Side-chain swaps in a minibinder against the fluoride channel FluC

The starting design is a 64-residue minibinder whose two helices, joined by a short loop, lie against a mostly helical face of FluC, a bacterial fluoride-specific ion channel. Nobody has measured binding here: the structures and outcomes are all computed predictions.

Target sequence: MWKDIIYVGIGGGIGSIFRFIVSRVIIRFVNQEWIFTGTLTVNITGCFLIGLLSGWMLSHQPENQLFRLLFIVGFCGGYTTFSTFAFENLRLLETNQRGLFTLYTSLGVALGLIAVWGGMKLTM

Starting binder: SPAREGRELVRFDYEILGINESLARFIIRITGGHPDTTELATQDLAQQRALQDALARQIARDAQ

Modelled complex:
């Protein structure tokens, strides 16, 4: 039990660092109105990675709990972020950018679902 | 009319949520119900619904 927590924590810490770096890199290339694309990019690539890792694990090492806890639960859990996604969408509502709100919420979820499927197809 | 535009936007957003729910059910089925992908899809849809409920509440407040 407590060893499982350690694996999740190590993975999550590393994942969070990668999220911070990737988000900051993306933000350098966009206007202020499009700052949410950093989080969008992180979440979509994270969903793709969850798909890749899950598909590979299912095909090759379905019982490897270390792999799942460290990379899927830990790293991808820390790399993706709901709280930032939700905050950015609520800010779009507060600034009356309802079109962008609809676009971000709808594409964020739809592209994430497609990404996880695409990732799984590549490794299954 | 702002009130009508708000109601139409809310209806449109919930229609899109329905499309994403259908997409999620399809993806869960073709991935064989894998626990990690099923949890991801379920959490993402719950997040979308909560955010769209927040939009609906904002529009209701603005109509008062």

Binder helix 1 runs along the target from Arg98 to Met120, and helix 2 doubles back past target Arg68, Phe82 and Leu93. Each design below is built on and compared with the template, meaning the best design so far. Swaps are always in the binder, and the residues they touch are the target's.

The first design is Ile27→Tyr, in helix 1, where isoleucine rests on target Leu113 and Trp117. Honestly, the mutant looks like a big step backward in the prediction. It cannot be placed reliably, perhaps because tyrosine is too bulky for that spot.

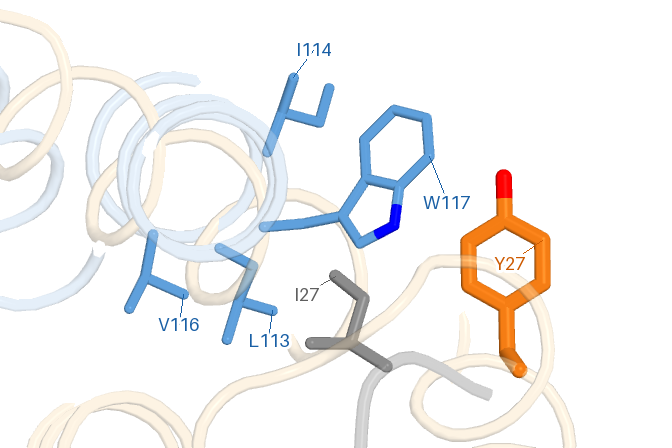
Ile27→Tyr overlaid on the template's pose, with the old side chain gray, the new one orange, and target Leu113, Ile114, Val116 and Trp117 blue. The close-ups each come from a single predicted structure, whose polar contacts are dashed; some don't hold up in repeat predictions, and the text doesn't count them.

Ile16→Lys replaces a helix 1 side chain that leans on target Ser106. This variant is predicted to lose a lot of affinity. No trustworthy binding mode emerges, and the cost of partly burying a charge may be why.

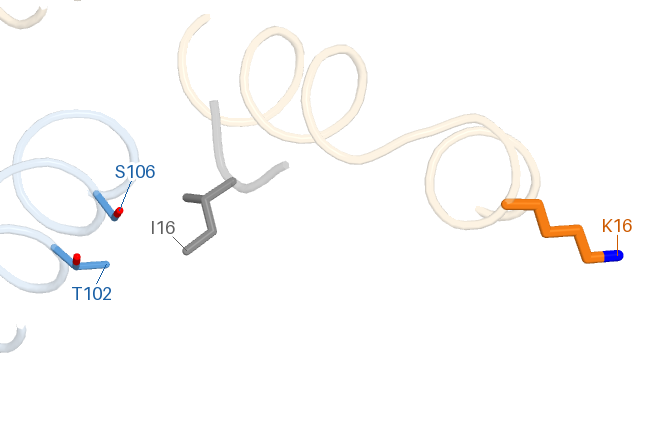
Ile16→Lys overlaid on the template's pose, near target Thr102 and Ser106.

Ile59→Glu sits late in helix 2, where isoleucine only grazes target Arg98. Per the model, binding moves sharply downward relative to the template. You might expect a salt bridge, but the binder's placement becomes uncertain, which so light an original contact doesn't explain.

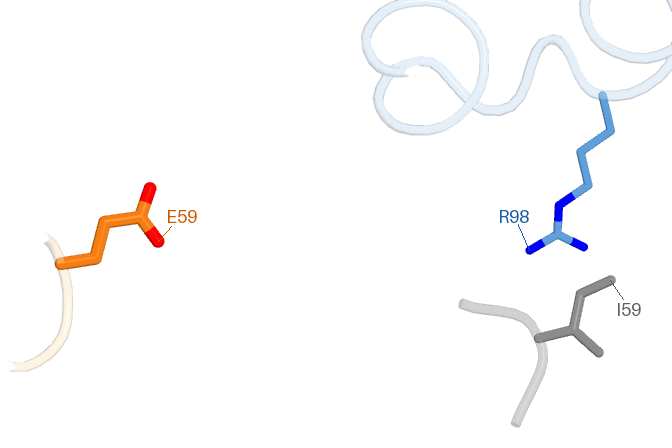
Ile59→Glu overlaid on the template's pose, beside target Arg98.

Asp44→Ile changes a helix 2 residue that hardly reaches target Cys47 and Val109. With it in place, the binder is predicted to far outperform the template. Isoleucine nestles against target Phe82, Val109 and Leu113, a greasy patch that presumably suits it much better than a carboxylate. Binder Gln47 also gains a hydrogen bond to the target's Phe82 backbone, binder Gln52 gains one to Thr105, and binder Ile59 settles onto Arg98. This becomes the template.

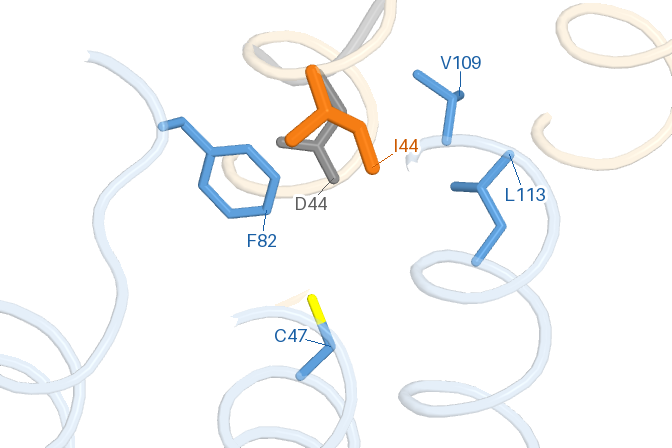
Asp44→Ile among target Cys47, Phe82, Val109 and Leu113.

Thr31→Val alters the end of helix 1, where threonine touches target Met120. Binding-wise, the variant is predicted to be badly impaired. Valine keeps that contact and binder Leu23 reaches target Ile114, but binder His34, Gln52 and Ile59 lose their holds on Met120, Thr105 and Arg98, respectively. Since the two side chains are similar in shape, the hydroxyl may help seat the neighboring loop.

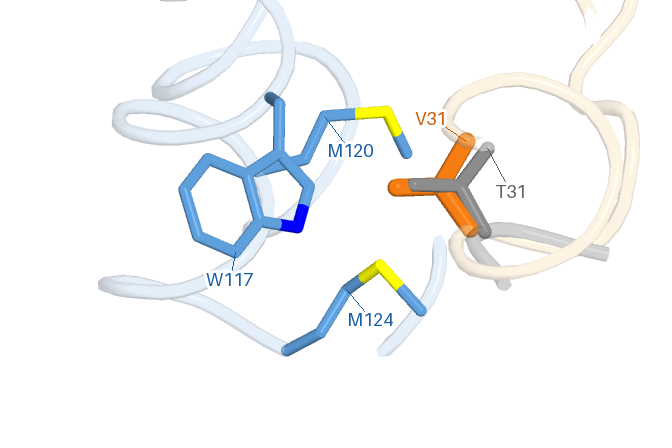
Thr31→Val with target Trp117, Met120 and Met124.

Ile44→Phe comes paired with Leu45→Ala. The isoleucine covers target Phe82, Val109 and Leu113, while the leucine just brushes Val109. Honestly, the modelled mutant looks like a major step backward. It has no dependable placement. The ring could be crowding the patch, though trimming the leucine may matter too.

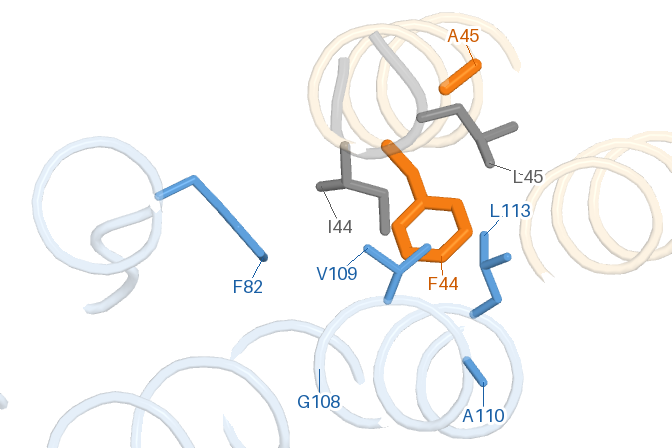
Ile44→Phe and Leu45→Ala overlaid on the template's pose, by target Phe82, Val109 and Leu113.

His34→Phe and Asp36→Phe go in together. The loop histidine touches target Ser54, Leu58 and Met120, and the aspartate lies against Ile72 and salt-bridges Arg68. The variant is expected to lose much of its affinity. Its position is unresolved, plausibly because two large nonpolar rings suit this partly polar corner poorly.

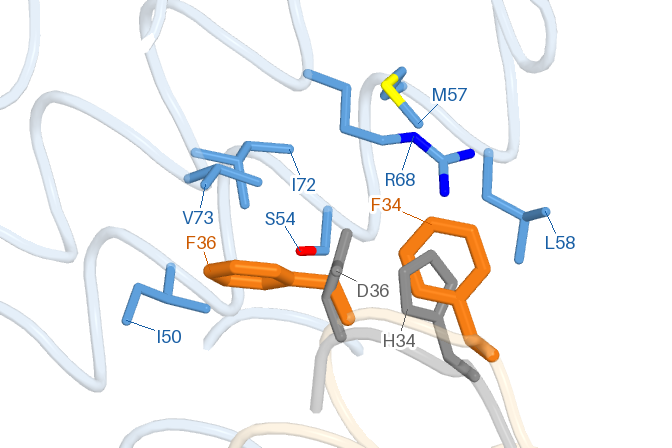
His34→Phe and Asp36→Phe near target Ser54, Leu58, Arg68 and Ile72.

Ile30→Leu and Leu51→Ile each trade one isomer for another. The first site touches target Trp117, and the second sits among Phe85, Ala86, Asn89, Leu90, Phe101 and Thr105. Per the model, binding moves downward. Leu30 keeps its partner, but Ile51 drops Thr105, which binder Gln48 and Gln52 now rest on. Binder Ile44 also loses Leu113, and Gln47 loses Phe82. Altered branching may shift helix 2, but neither swap is tested alone.

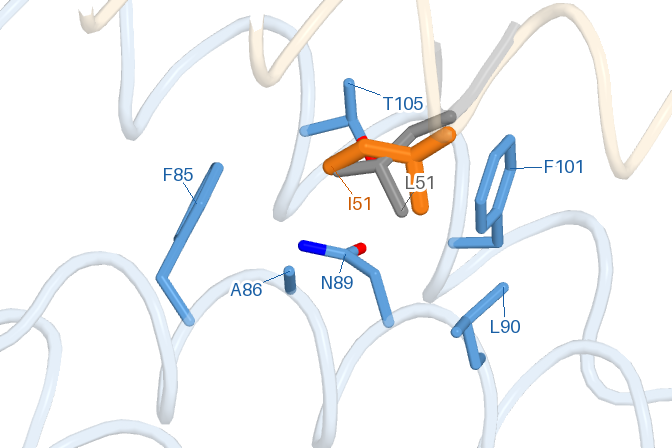
Leu51→Ile amid target Phe85, Ala86, Asn89, Leu90, Phe101 and Thr105.

Asp13→Asn and Leu45→Ile change a helix 1 residue hydrogen-bonded to target Thr102 and a helix 2 residue skimming Val109. With both in place, the binder outperforms the template in the prediction. Asparagine keeps the hydrogen bond without the charge, and isoleucine only brushes Val109 and Leu113. Such similar contacts don't explain the gain or say which swap supplies it. Both carry forward.

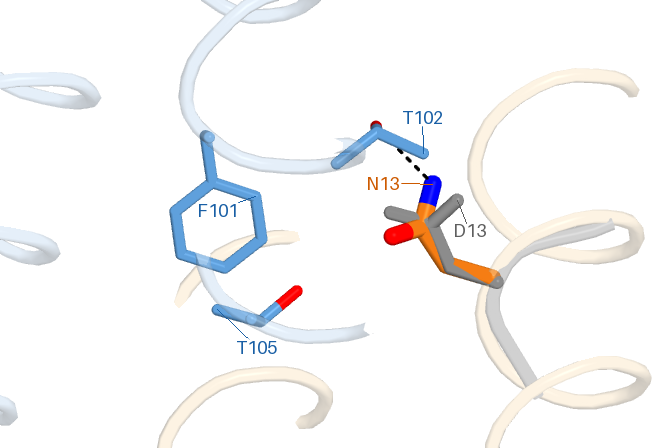
Asp13→Asn beside target Phe101, Thr102 and Thr105.

Thr37→Val is early in helix 2, where threonine meets target Val116 and Met120. Binding-wise, the variant is predicted to be essentially unchanged. Valine touches only Met120, and the hydroxyl appears dispensable here. The template keeps threonine.

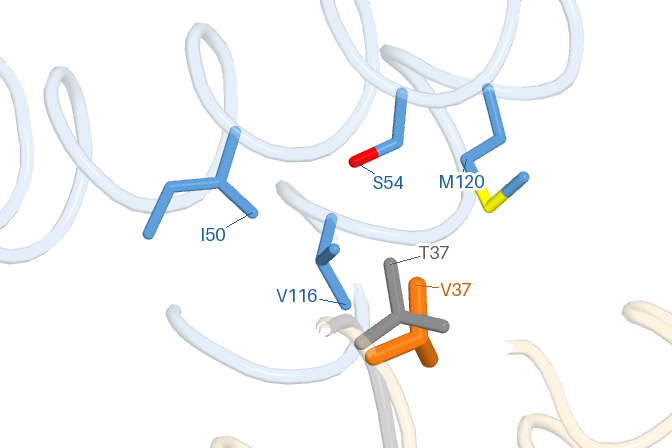
Thr37→Val with target Ile50, Ser54, Val116 and Met120.

Phe12→Gln and Asp36→Met replace a helix 1 ring lying on target Thr102 and the aspartate paired with Arg68. Honestly, the computed result looks like a step backward. Glutamine finds no lasting partner, and methionine touches Arg68 and Ile72 without the salt bridge. Either loss could be responsible, even though binder Leu23 picks up target Ala110.

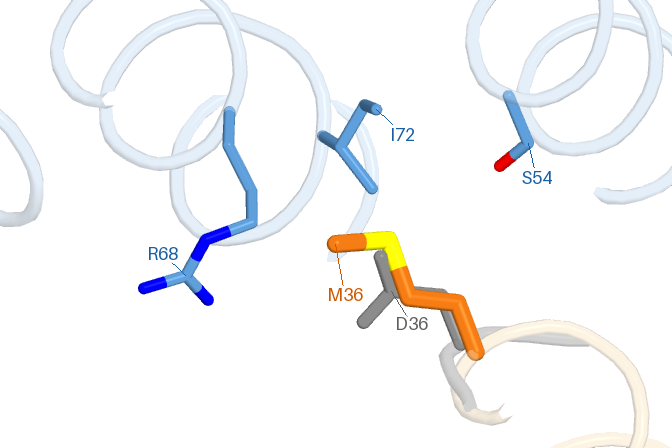
Asp36→Met near target Ser54, Arg68 and Ile72.

Gln58→Trp changes a helix 2 residue that rests on target Leu93 and hydrogen-bonds to both its backbone and Arg98. The variant loses a great deal of predicted affinity. Tryptophan lies on Leu93 and Glu94 but makes neither bond, which is probably the trouble. Binder Gln47 also loses its bond to Phe82, and binder Leu55 its contact with Arg98.

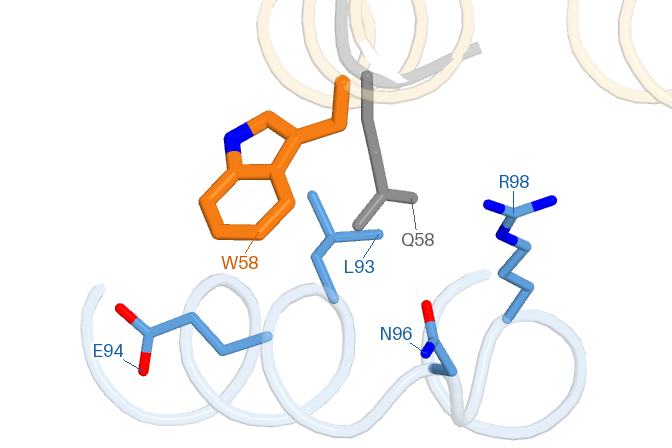
Gln58→Trp with target Leu93, Glu94, Asn96 and Arg98.

Asn13→Ile and Leu55→Phe involve the hydrogen-bond partner of target Thr102 and a helix 2 leucine tucked among Leu93, Arg98 and Phe101. Per the model, binding drops steeply from the template. No convincing complex forms, which could reflect the missing polar group, an oversized ring, or both.

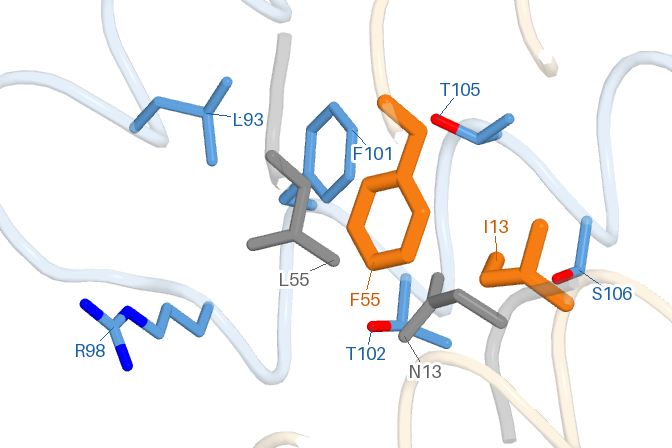
Asn13→Ile and Leu55→Phe near target Leu93, Arg98, Phe101 and Thr102.

Ala54→Val enlarges a helix 2 residue that scarcely reaches target Leu90 and Leu93. With valine in place, the binder is predicted to match the template. It now contacts both leucines, and binder Leu40 reaches target Phe82, so extra contact apparently need not pay off. Alanine stays.

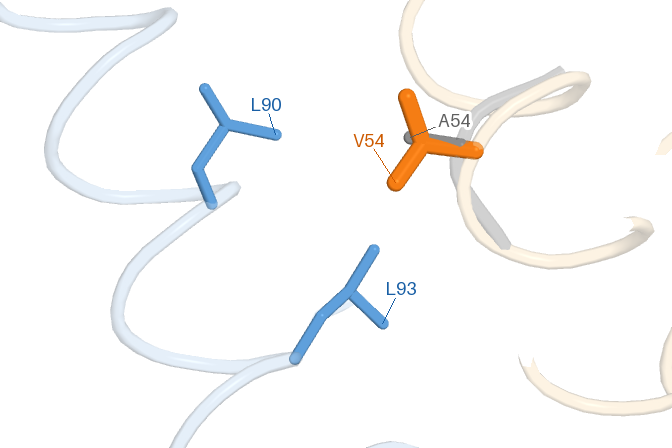
Ala54→Val beside target Leu90 and Leu93.

Leu51→Glu and Gln52→Phe change the leucine surrounded by target Phe85, Leu90 and their neighbors, plus a glutamine now only grazing Phe101 and Thr105. Binding-wise, the modelled variant is severely impaired. It has no credible placement. A charge in that largely hydrophobic pocket is my suspect, but the phenylalanine can't be ruled out.

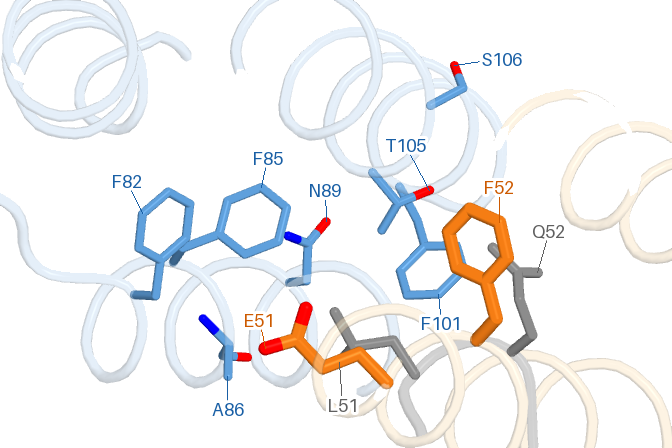
Leu51→Glu and Gln52→Phe overlaid on the template's pose, by target Phe85, Asn89, Phe101 and Thr105.

Ile45→Tyr and Leu55→Val alter a light contact with target Val109 and Leu113 and a closer one with Leu93, Arg98 and Phe101. Honestly, this mutant looks like a long step backward in the model. Where it sits is unclear. Valine may be too short, or tyrosine too large.

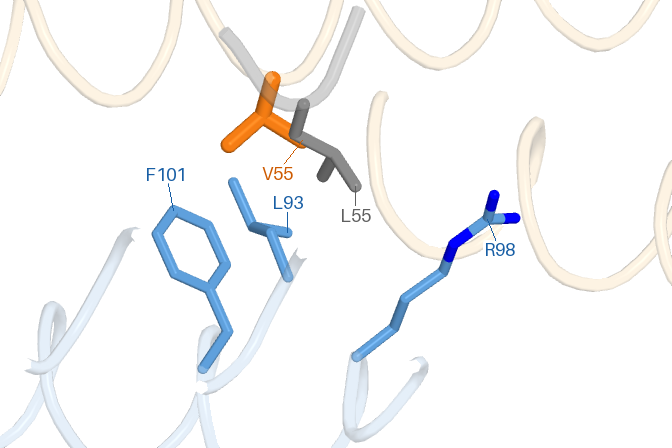
Leu55→Val with target Leu93, Arg98 and Phe101.

Ile30→Asp joins another try at Thr37→Val. The isoleucine lies on target Trp117, and the threonine on Val116 and Met120. This variant is predicted to gain affinity. Aspartate hydrogen-bonds to Trp117 and forms a salt bridge with target Lys121, while valine retains both of threonine's partners. Because Thr37→Val alone is neutral on the same template, the new polar contacts likely drive the gain. Both swaps enter the template.

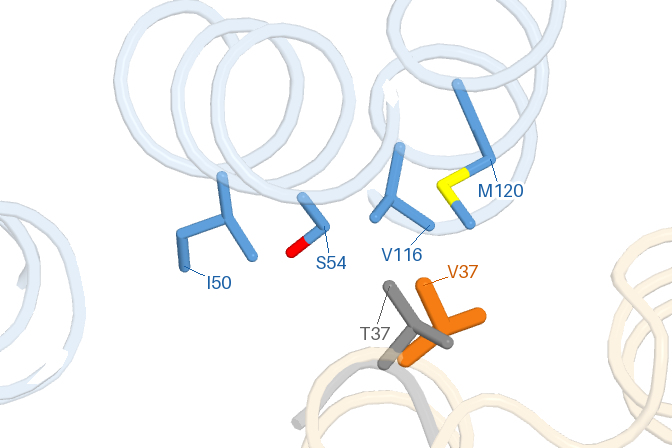
Thr37→Val among target Ile50, Ser54, Val116 and Met120.

Asn20→Phe and His34→Asn come as a pair. The helix 1 asparagine hydrogen-bonds to the target's Ser106 backbone and touches Val109 and Ala110, while the histidine meets Ser54, Leu58 and Met120. Per the model, binding moves neither up nor down. Phenylalanine covers Ser106, Val109 and Ala110, and the new asparagine keeps only Met120. Binder Ile16 loses Ser106, and binder Val37 loses Met120. Gains and losses may cancel, and neither swap is kept.

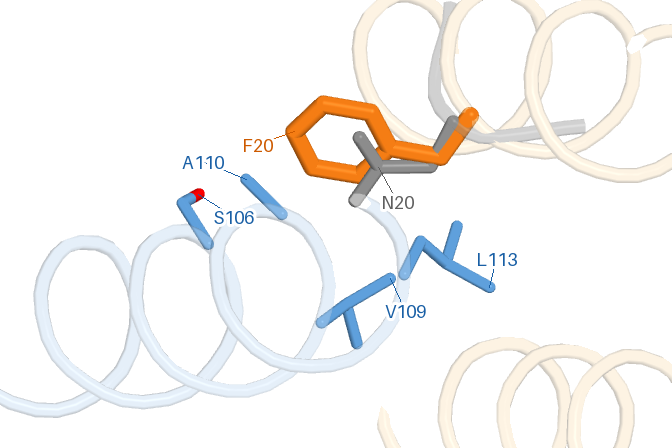
Asn20→Phe against target Ser106, Val109, Ala110 and Leu113.

The best design overall carries Asp13→Asn, Ile30→Asp, Thr37→Val, Asp44→Ile and Leu45→Ile. It is predicted to bind far better than the start, with a confidently modelled interface.

Final binder: SPAREGRELVRFNYEILGINESLARFIIRDTGGHPDVTELATQIIAQQRALQDALARQIARDAQ

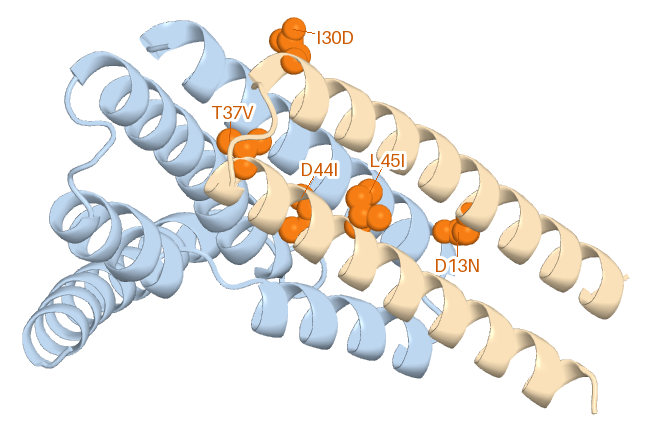
The whole final complex, with the target pale blue, the binder pale orange and the side chains that differ from the start as orange spheres.

For this target, the predictions favor a core of medium-sized aliphatic side chains. The clearest case is binder Ile44 on target Phe82, Val109 and Leu113. Binder Ile16 and Ile27 are also worth keeping, as are Leu51 and Leu55, though the evidence for those leucines comes from paired swaps.

Around that core, they favor matched polar partners: binder Asn13 with target Thr102, Asp30 with target Trp117 and Lys121, Asp36 with target Arg68, and Gln58 with target Arg98 and the Leu93 backbone. Binder position 31 prefers threonine to valine, whereas 37 and 54 tolerate valine. The swaps to avoid are lysine at 16, glutamate at 59 and probably 51, and most new aromatic rings, with phenylalanine at 20 the only one tolerated among those tried.